# Design review: a nanobody against a Bdellovibrionales DUF3047 protein

Target, a DUF3047 domain-containing protein from Bdellovibrionales: MLQSETLMKNLSRLMFAAFIIPLQPTDWKILKYGSIPPNKVEFSEDHMKVSVNSSNNPIIFPLKEPVEYSGFEASFSVSGNPMPAVKEWDDDALVRIGFVAEGERTMNRALLWFSPSWIKELFHLAPKGSGIDKIYFFNLGRPNQTLGQKRIFPKTKDLVSEEIVALYKEGQKDYKISHSFQKPRKIAGLWLSMDGDVTKTKFDVIVKEIKLLEPMKAVEK

Starting nanobody, numbered sequentially along the chain: QVQLQESGGGLVQAGGSLRLSCTYSGQTSSIYAMGWFRQAPGKERETVATIKWGNGDTQYADAVKGRFTISRDNAKDTVYLEMNSLKPEDTAVYYCASLNISRGFYYYYNWGQGTQVTVSS

Structure prediction before any mutation:
């Protein structure tokens, strides 16, 4: 009886192994995708509001030290008119929650000099002496997209991958996503992208919480 | 996909001039910028000059400023590198490159085969 309650309490303590991403303006970098109009990003004490108006941009949180994480949880709301006026939808996701994983991919100084600022910032997320693997996007898709659909981009040598992990449902405002990276990954930063530029849509996303989940304690050393 | 072909390399005496050409073809609508790079034996490849597609802005490495000029001829689908006052240290294989950016997050680099420039003392 007491042993059962203590065990449940200990299991709950294992679930406390999470990093809650701060939603403070000084922690985030708000960039542009070239000539694409950027979203309006506003910070409050406990949330980030992203106002989309035929717009899109990278919203980046650099992590100070890459530690392994097994997955994430995210809570956000969507309001306004995210449904495109045009029947034929692009495969643009509504909300992209991206994680830049540490890896071996680097770019020499000459190529970075040649590159726009958002590419430079991507590679600067990796700490000295390392690189990135790719950006893993986990998306809230529009209703015409397929749950579980994955997409990679061979021309970028697989720098970006996307997966639809939830679908927008008309009449539903609040969303909570919990998803696994399939294996523990060192996360160098978050990369949010709320897409309305191709679909010509106008909507708001309120990001309430994003947290990275630590893996269960490793048994071997 | 974009294809690149360099020409115009060769042997030249110090103080001389050469003009390199890079013709580009294929899916050129995604070109963000083009540039010339060089690699001398035993050294890493380095940027020489770049030109941005949208506004024509150019950049030059310090070692070539005032001597080299990058330009674009849209009618001939060609980017040039005019090299003047050549020095023995300019001896290298010169590569043309394009940076292509499509919608969303993906980008890629294309490289030409290279053209040898040799400057004798």
């Amino acid at each position: 009886m007491l042993q059962s309650e203590t065990l449940m309490k200990n299991l709950s303590r294992l679930m406390f192994a999470a990093f809650i991403i701060p939603l403070q303006p000084t922690d985030w970098k708000i960039l542009k995708y070239g000539s694409i109009p950027p979203n309006k990003v506003e910070f409050s004490e406990d949330h980030m509001k992203v106002s989309v108006n035929s717009s899109n941009n990278p919203i980046i949180f650099p992590l100070k030290e890459p530690v392994e994480y097994s997955g994430f949880e995210a809570s956000f709301s969507v309001s306004g008119n995210p449904m495109p006026a045009v029947k034929e939808w692009d495969d643009d996701a509504l909300v992209r929650i991206g994680f830049v994983a540490e890896g071996e991919r680097t770019m020499n100084r000459a190529l970075l000099w040649f590159s726009p600022s958002w590419i430079k910032e991507l590679f600067h997320l990796a700490p000295k002496g390392s690189g990135i693997d790719k950006i893993y996007f986990f998306n809230l898709g529009r209703p015409n997209q397929t749950l579980g659909q994955k997409r990679i981009f061979p021309k970028t040598k697989d720098l970006v991958s996307e997966e639809i992990v939830a679908l927008y449902k008309e009449g539903q405002k609040d969303y909570k996503i919990s998803h696994s990276f399939q294996k523990p990954r060192k996360i160098a930063g978050l990369w949010l992208s709320m897409d309305g530029d191709v679909t010509k849509t106008k909507f708001d996303v309120i990001v309430k919480e994003i947290k990275l989940l630590e893996p269960m304690k490793a048994v071997e050393k | 996909q974009v294809q690149l072909q360099e020409s115009g390399g060769g042997l030249v005496q110090a103080g001389g001039s050469l003009r390199l050409s890079c013709t580009y073809s294929g899916q050129t609508s995604s070109i963000y910028a083009m540039g010339w790079f060089r690699q001398a034996p035993g050294k890493e490849r380095e940027t020489v000059a770049t030109i941005k597609w949208g506004n024509g802005d150019t950049q030059y490495a310090d070692a070539v400023k005032g001597r080299f000029t990058i330009s674009r001829d849209n009618a001939k689908d060609t980017v040039y590198l005019e090299m003047n006052s050549l020095k023995p240290e300019d001896t290298a294989v010169y590569y043309c490159a394009s940076l292509n950016i499509s919608r969303g997050f993906y980008y890629y680099y294309n490289w030409g085969q290279g053209t040898q420039v040799t400057v004798s003392s």

All structures and changes in binding described here are computed, not measured.

## 1. Candidate S102Y/Y106L

The S102Y/Y106L variant's predicted affinity rises sharply over the starting design's. In CDR3, Ser102 has no steady contact, whereas Tyr102 lies against the target's Lys155. Leu106 keeps the old tyrosine's contact with target Phe153 and adds Thr156 and Val160. This candidate cannot separate the two contributions, and both mutations carry forward as the reference.

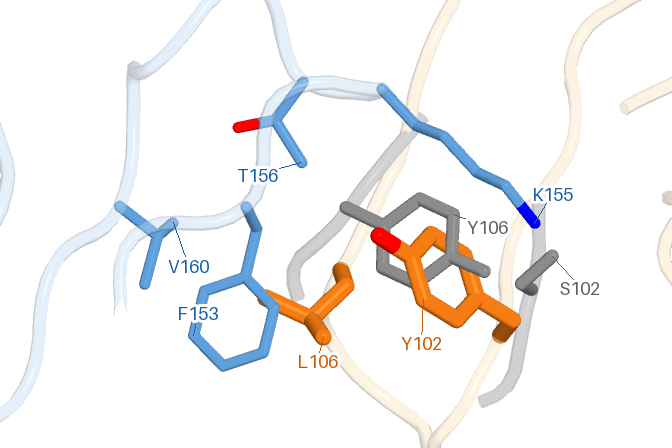
S102Y/Y106L beside target Phe153, Lys155, Thr156 and Val160, with old side chains gray, new ones orange and target residues blue. Each close-up shows one of several predicted models, with close polar atoms joined by dashes; the description keeps to bonds found in a majority of the models.

## 2. Candidate L106Q

With L106Q, the binder's modelled hold is weaker than the reference's. Glutamine still meets the target's Phe153 but loses Thr156 and Val160. Its polar amide probably suits this largely nonpolar patch less well, so Leu106 stays.

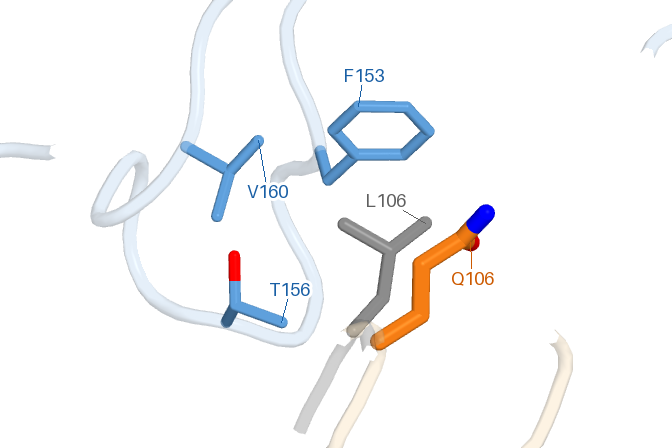
L106Q with target Phe153, Thr156 and Val160.

## 3. Candidate F105Y

The binder bearing F105Y is predicted to stick better than the reference. The CDR3 ring keeps its contacts with the target's Tyr33, Arg96 and Phe137 and adds Trp191. New hydrogen bonds to target Arg96 and Glu162 suggest that the hydroxyl satisfies polar groups within an aromatic pocket. This becomes the reference.

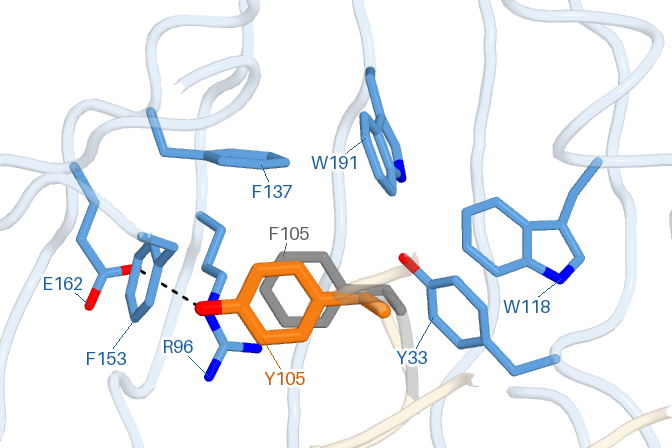
F105Y among target Tyr33, Arg96, Phe137, Glu162 and Trp191.

## 4. Candidate D57K

D57K leaves computed binding about as it is. Neither aspartate nor lysine makes steady target contact from this CDR2 position, which may be why reversing the charge matters so little. The reference keeps Asp57.

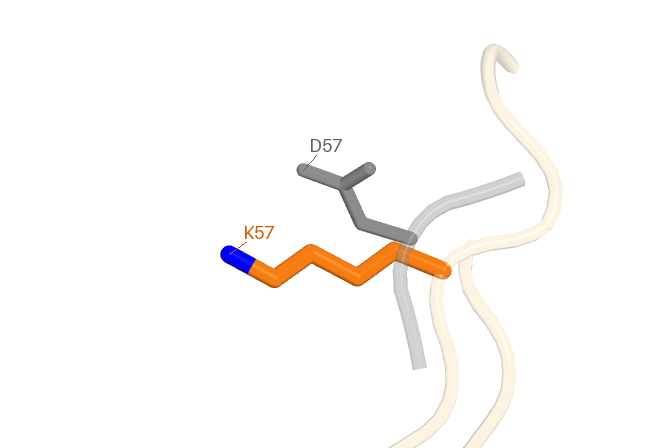
D57K, with no target residue close enough to draw.

## 5. Candidate Y102R

For predicted binding, Y102R is highly detrimental. A ring resting on the target's Lys155 gives way to a positive charge near that lysine, and binder Leu106 loses target Thr156. The lost packing is a likely cause, perhaps compounded by repulsion. Tyr102 stays.

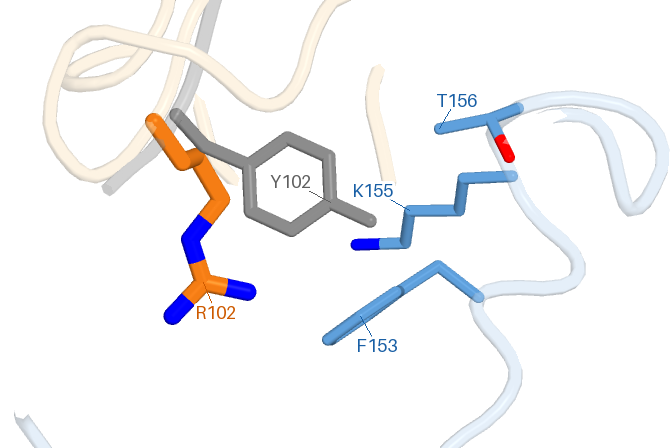
Y102R near target Phe153, Lys155 and Thr156.

## 6. Candidate Y108S

The Y108S variant's computed affinity decreases. CDR3's Tyr108 also rests against the target's Lys155, which serine only grazes. The short side chain probably covers too little of the lysine's hydrocarbon stem, and the mutation is dropped.

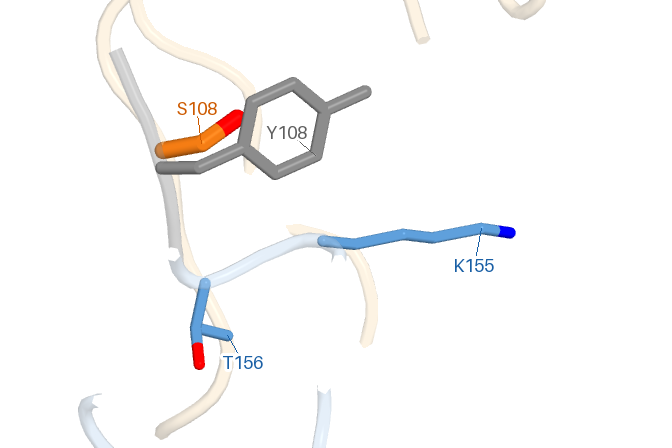
Y108S beside target Lys155 and Thr156.

## 7. Candidate Y32F/A33S/L106Y

In the Y32F/A33S/L106Y variant, the predicted hold is much weaker. In CDR1, Phe32 preserves the contact with target Pro116, and Ser33 stays on target Phe114 while adding a hydrogen bond to its backbone. Tyr106 hydrogen-bonds to target Glu162 but gives up Thr156 and Val160. The extra bonds do not rescue the combination, though no single mutation can be blamed. The reference stands.

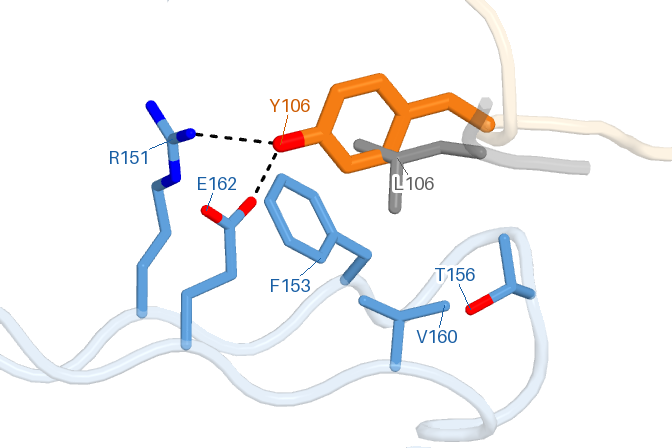
L106Y with target Phe153, Thr156, Val160 and Glu162.

## 8. Candidate S98I/G104S/Y108L

The binder bearing S98I/G104S/Y108L is expected to stick far worse than the reference. Within CDR3, Ile98 loses serine's faint contact with target Phe114, Ser104 meets target Tyr33 more fully than glycine does, and Leu108 shifts from target Lys155 to Thr156 and Lys157. Leaving Lys155 may hurt, as with Y108S, but the effects are entangled. None is kept.

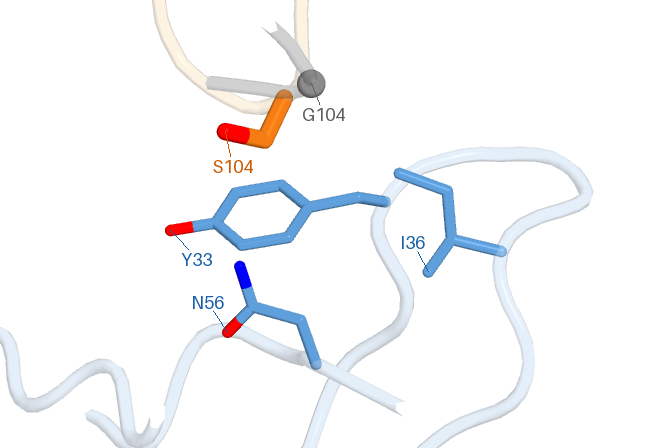
G104S near target Tyr33, Ile36 and Asn56.

## 9. Candidate S98G/Y109N

S98G/Y109N greatly weakens modelled binding. The variant cannot be placed reliably on the target, so its contacts are unknown. In the reference, Ser98 only brushes target Phe114, while CDR3's Tyr109 covers target Met107, Leu111 and Phe114 and hydrogen-bonds to Ser115. Losing that ring is a plausible cause, although glycine could also loosen the loop. Both are dropped.

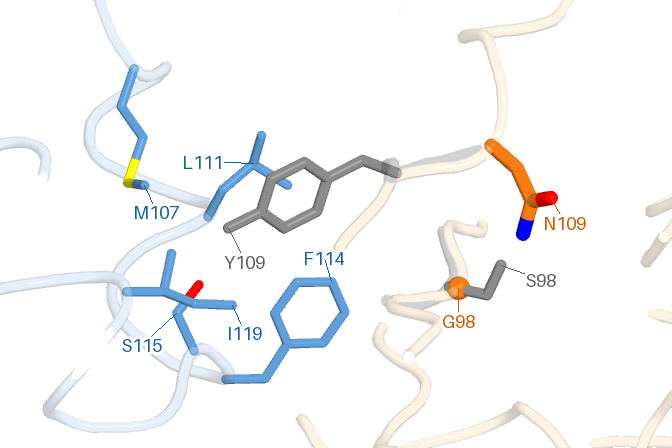
Y109N and S98G laid onto the reference pose, near target Met107, Leu111, Phe114 and Ser115.

## 10. Candidate L99V

As far as predicted binding goes, L99V is detrimental. CDR3's Leu99 spans the target's Phe114, Ser115 and Ile119, whereas valine reaches only Phe114. Being nonpolar seems insufficient without leucine's length, so Leu99 stays.

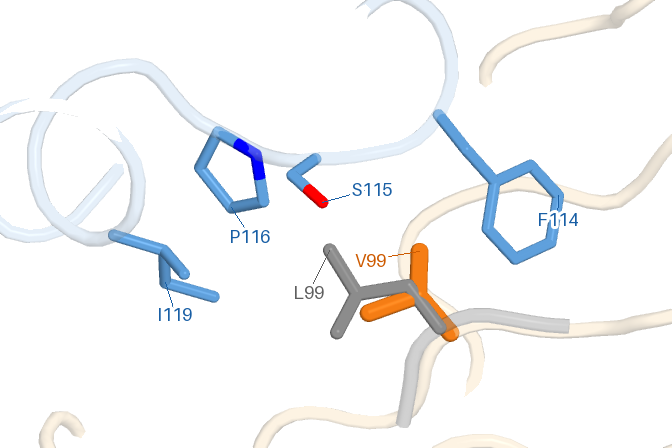
L99V against target Phe114, Ser115 and Ile119.

## 11. Candidate A33P/L99Y

The A33P/L99Y variant's predicted affinity falls steeply. Pro33 retains little of alanine's contact with target Phe114. Tyr99 keeps target Phe114 and Ser115 but trades Ile119 for Pro116, which binder Tyr32 no longer touches. The larger ring may crowd its neighbors, or proline may distort CDR1. The reference stands.

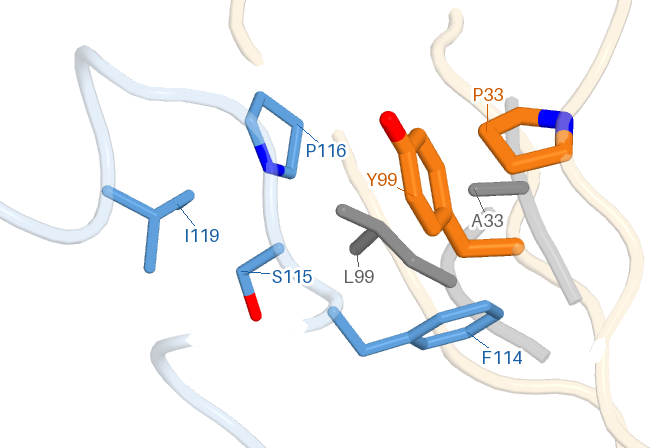
L99Y and A33P around target Phe114, Ser115, Pro116 and Ile119.

## 12. Candidate Y102S

With Y102S, the binder's computed hold is much weaker. Restoring serine removes the contact with the target's Lys155, and binder Leu106 again loses target Thr156. This reversal isolates Tyr102 as a major contributor. Since neutral serine and charged arginine both fare badly, the missing ring is the simplest shared explanation. Tyr102 stays.

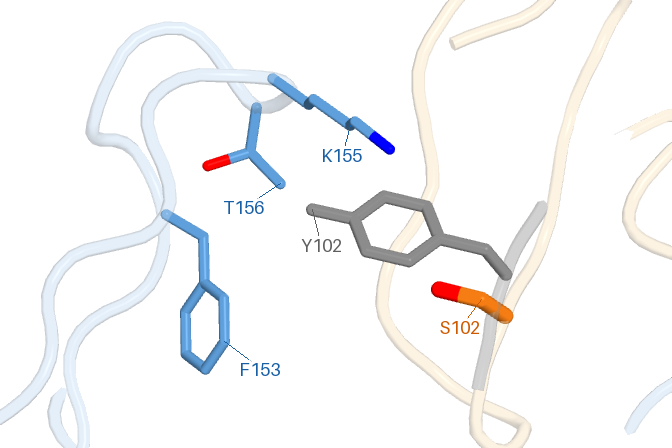
Y102S near target Phe153, Lys155 and Thr156.

## 13. Candidate Y105I/L106Y

The binder bearing Y105I/L106Y is predicted to stick worse than the reference. Ile105 finds broad nonpolar contact, including target Trp118, Ile135 and Val160, but cannot hydrogen-bond to target Arg96 and Glu162. Tyr106 takes over those bonds while losing target Thr156, and binder Tyr102 slips off target Lys155. Supplying the bonds from the neighboring position appears not to be equivalent, and the pair is dropped.

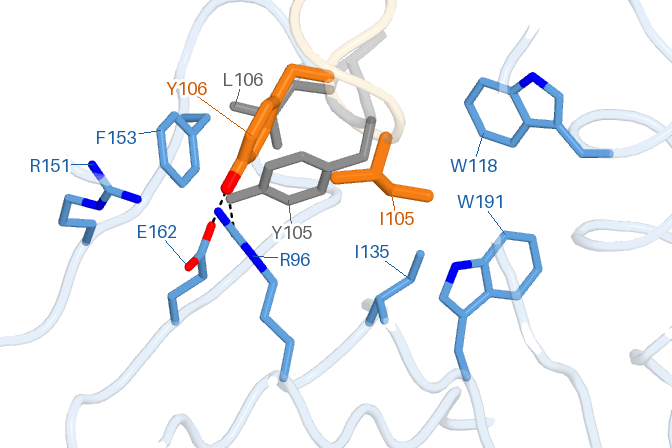
Y105I/L106Y among target Arg96, Trp118, Ile135, Phe153, Glu162 and Trp191.

## 14. Candidate A33I/R103H/Y109L

A33I/R103H/Y109L sharply weakens predicted binding. Ile33 still meets target Phe114. His103 makes no steady contact, giving up arginine's salt bridge and backbone hydrogen bond to target Asp91, though it also escapes the nearby positive charges of Arg96 and Arg151. Leu109 keeps target Met107 and Leu111 but loses Phe114 and the Ser115 hydrogen bond. Either CDR3 loss could matter, and none of the three is kept.

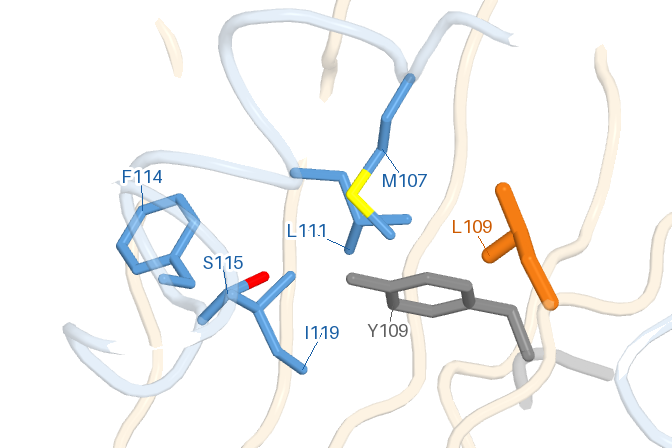
Y109L beside target Met107, Leu111, Phe114 and Ser115.

## 15. Candidate S98G/L99D

For modelled binding, S98G/L99D is highly detrimental. No dependable arrangement of the complex emerges. Aspartate would put a charge where leucine meets the target's nonpolar Phe114 and Ile119, which is probably costly. S98G also appears in the poorly placed ninth candidate, however, and may share the blame. The reference stands.

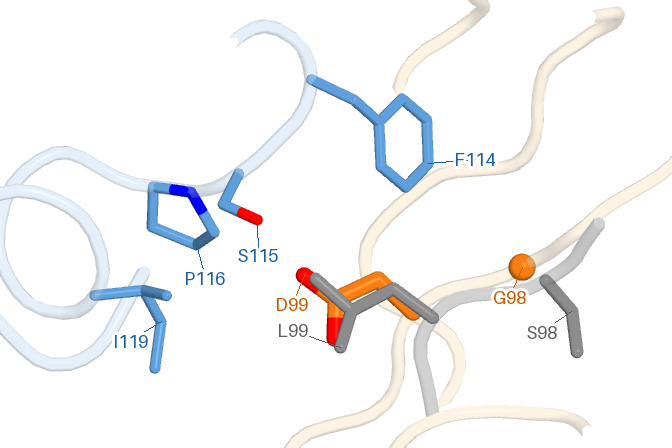
L99D and S98G near target Phe114, Ser115, Pro116 and Ile119.

## 16. Candidate Y109K

The Y109K variant's computed affinity drops steeply. Its position on the target is too uncertain to assign contacts, this time from a single mutation. A flexible, charged lysine is presumably a poor substitute for a ring covering target Met107, Leu111 and Phe114. Tyr109 stays.

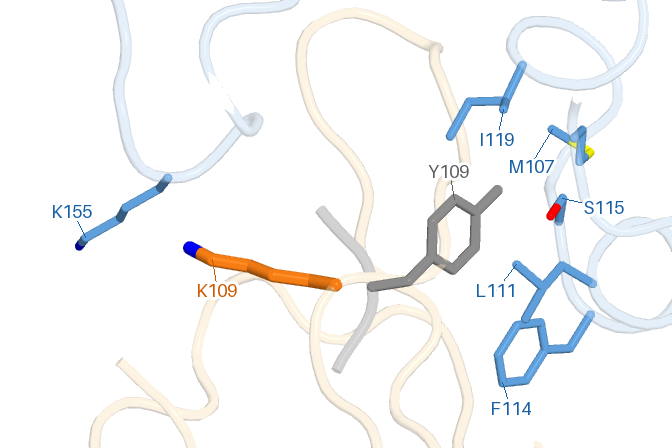
Y109K laid onto the reference pose, near target Met107, Leu111, Phe114 and Ser115.

## 17. Candidate G54S/D57K/Y107F

In the G54S/D57K/Y107F variant, the predicted hold is stronger. Neither CDR2 position has steady target contact before or after, and D57K alone is about neutral. In CDR3, Phe107 keeps tyrosine's contacts with the target's Trp118, Ile119, Phe123 and Leu159 and adds Leu122. Removing a hydroxyl plausibly suits this hydrophobic patch, but Y107F is not tested alone. Elsewhere, binder Gln59 gains a hydrogen bond to target Trp113's backbone, while Tyr105 loses its bond to target Arg96. All three mutations carry forward.

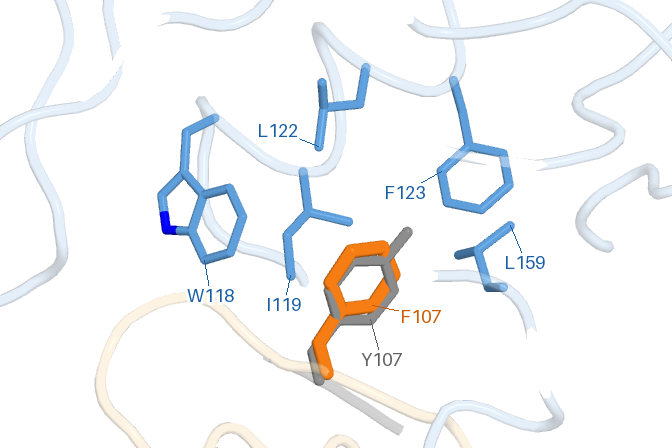
Y107F among target Trp118, Ile119, Leu122, Phe123 and Leu159.

## The final design

Candidate 17 is the best overall, carrying G54S/D57K/S102Y/F105Y/Y106L/Y107F. It has a confidently modelled interface and is predicted to bind far better than the start.

Final sequence: QVQLQESGGGLVQAGGSLRLSCTYSGQTSSIYAMGWFRQAPGKERETVATIKWSNGKTQYADAVKGRFTISRDNAKDTVYLEMNSLKPEDTAVYYCASLNIYRGYLFYYNWGQGTQVTVSS

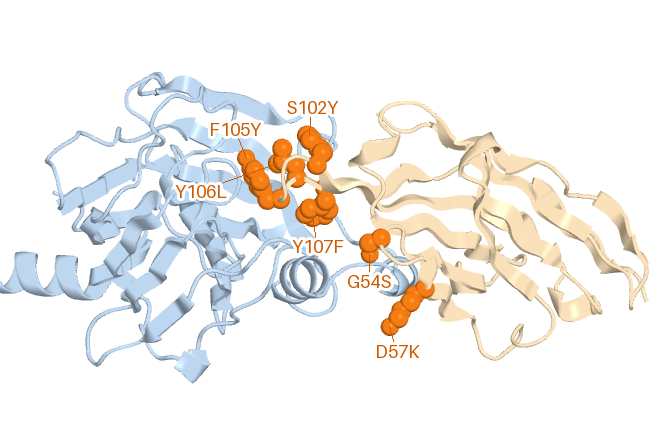
The final complex, with the target pale blue, the binder pale orange and side chains that differ from the start as orange spheres.

## What the target wants

The predictions favor an interface carried mainly by CDR3. Against the target's helical surface around Leu111, Phe114 and Ile119, they favor Leu99 and Tyr109, with Phe107 probably suiting the hydrophobic patch alongside. Binder framework residues Phe37, Thr47 and Trp111 also meet this surface but are untested.

At target Lys155, the predictions favor tyrosines at binder positions 102 and 108. Position 105 does best with tyrosine, which combines aromatic packing with a hydrogen bond to target Glu162, and position 106 with leucine against target Phe153, Thr156 and Val160. The salt bridge from binder Arg103 to target Asp91 seems worth keeping, although its value is never isolated.

The predictions argue against shortening the side chains at binder positions 99, 102 and 108, a polar amide at 106, and positive charge at 102 or 109. Aspartate at 99 and glycine at 98 are suspect, though tested only in combinations. Extra hydrogen bonds are no assurance of better predicted binding when close packing is lost.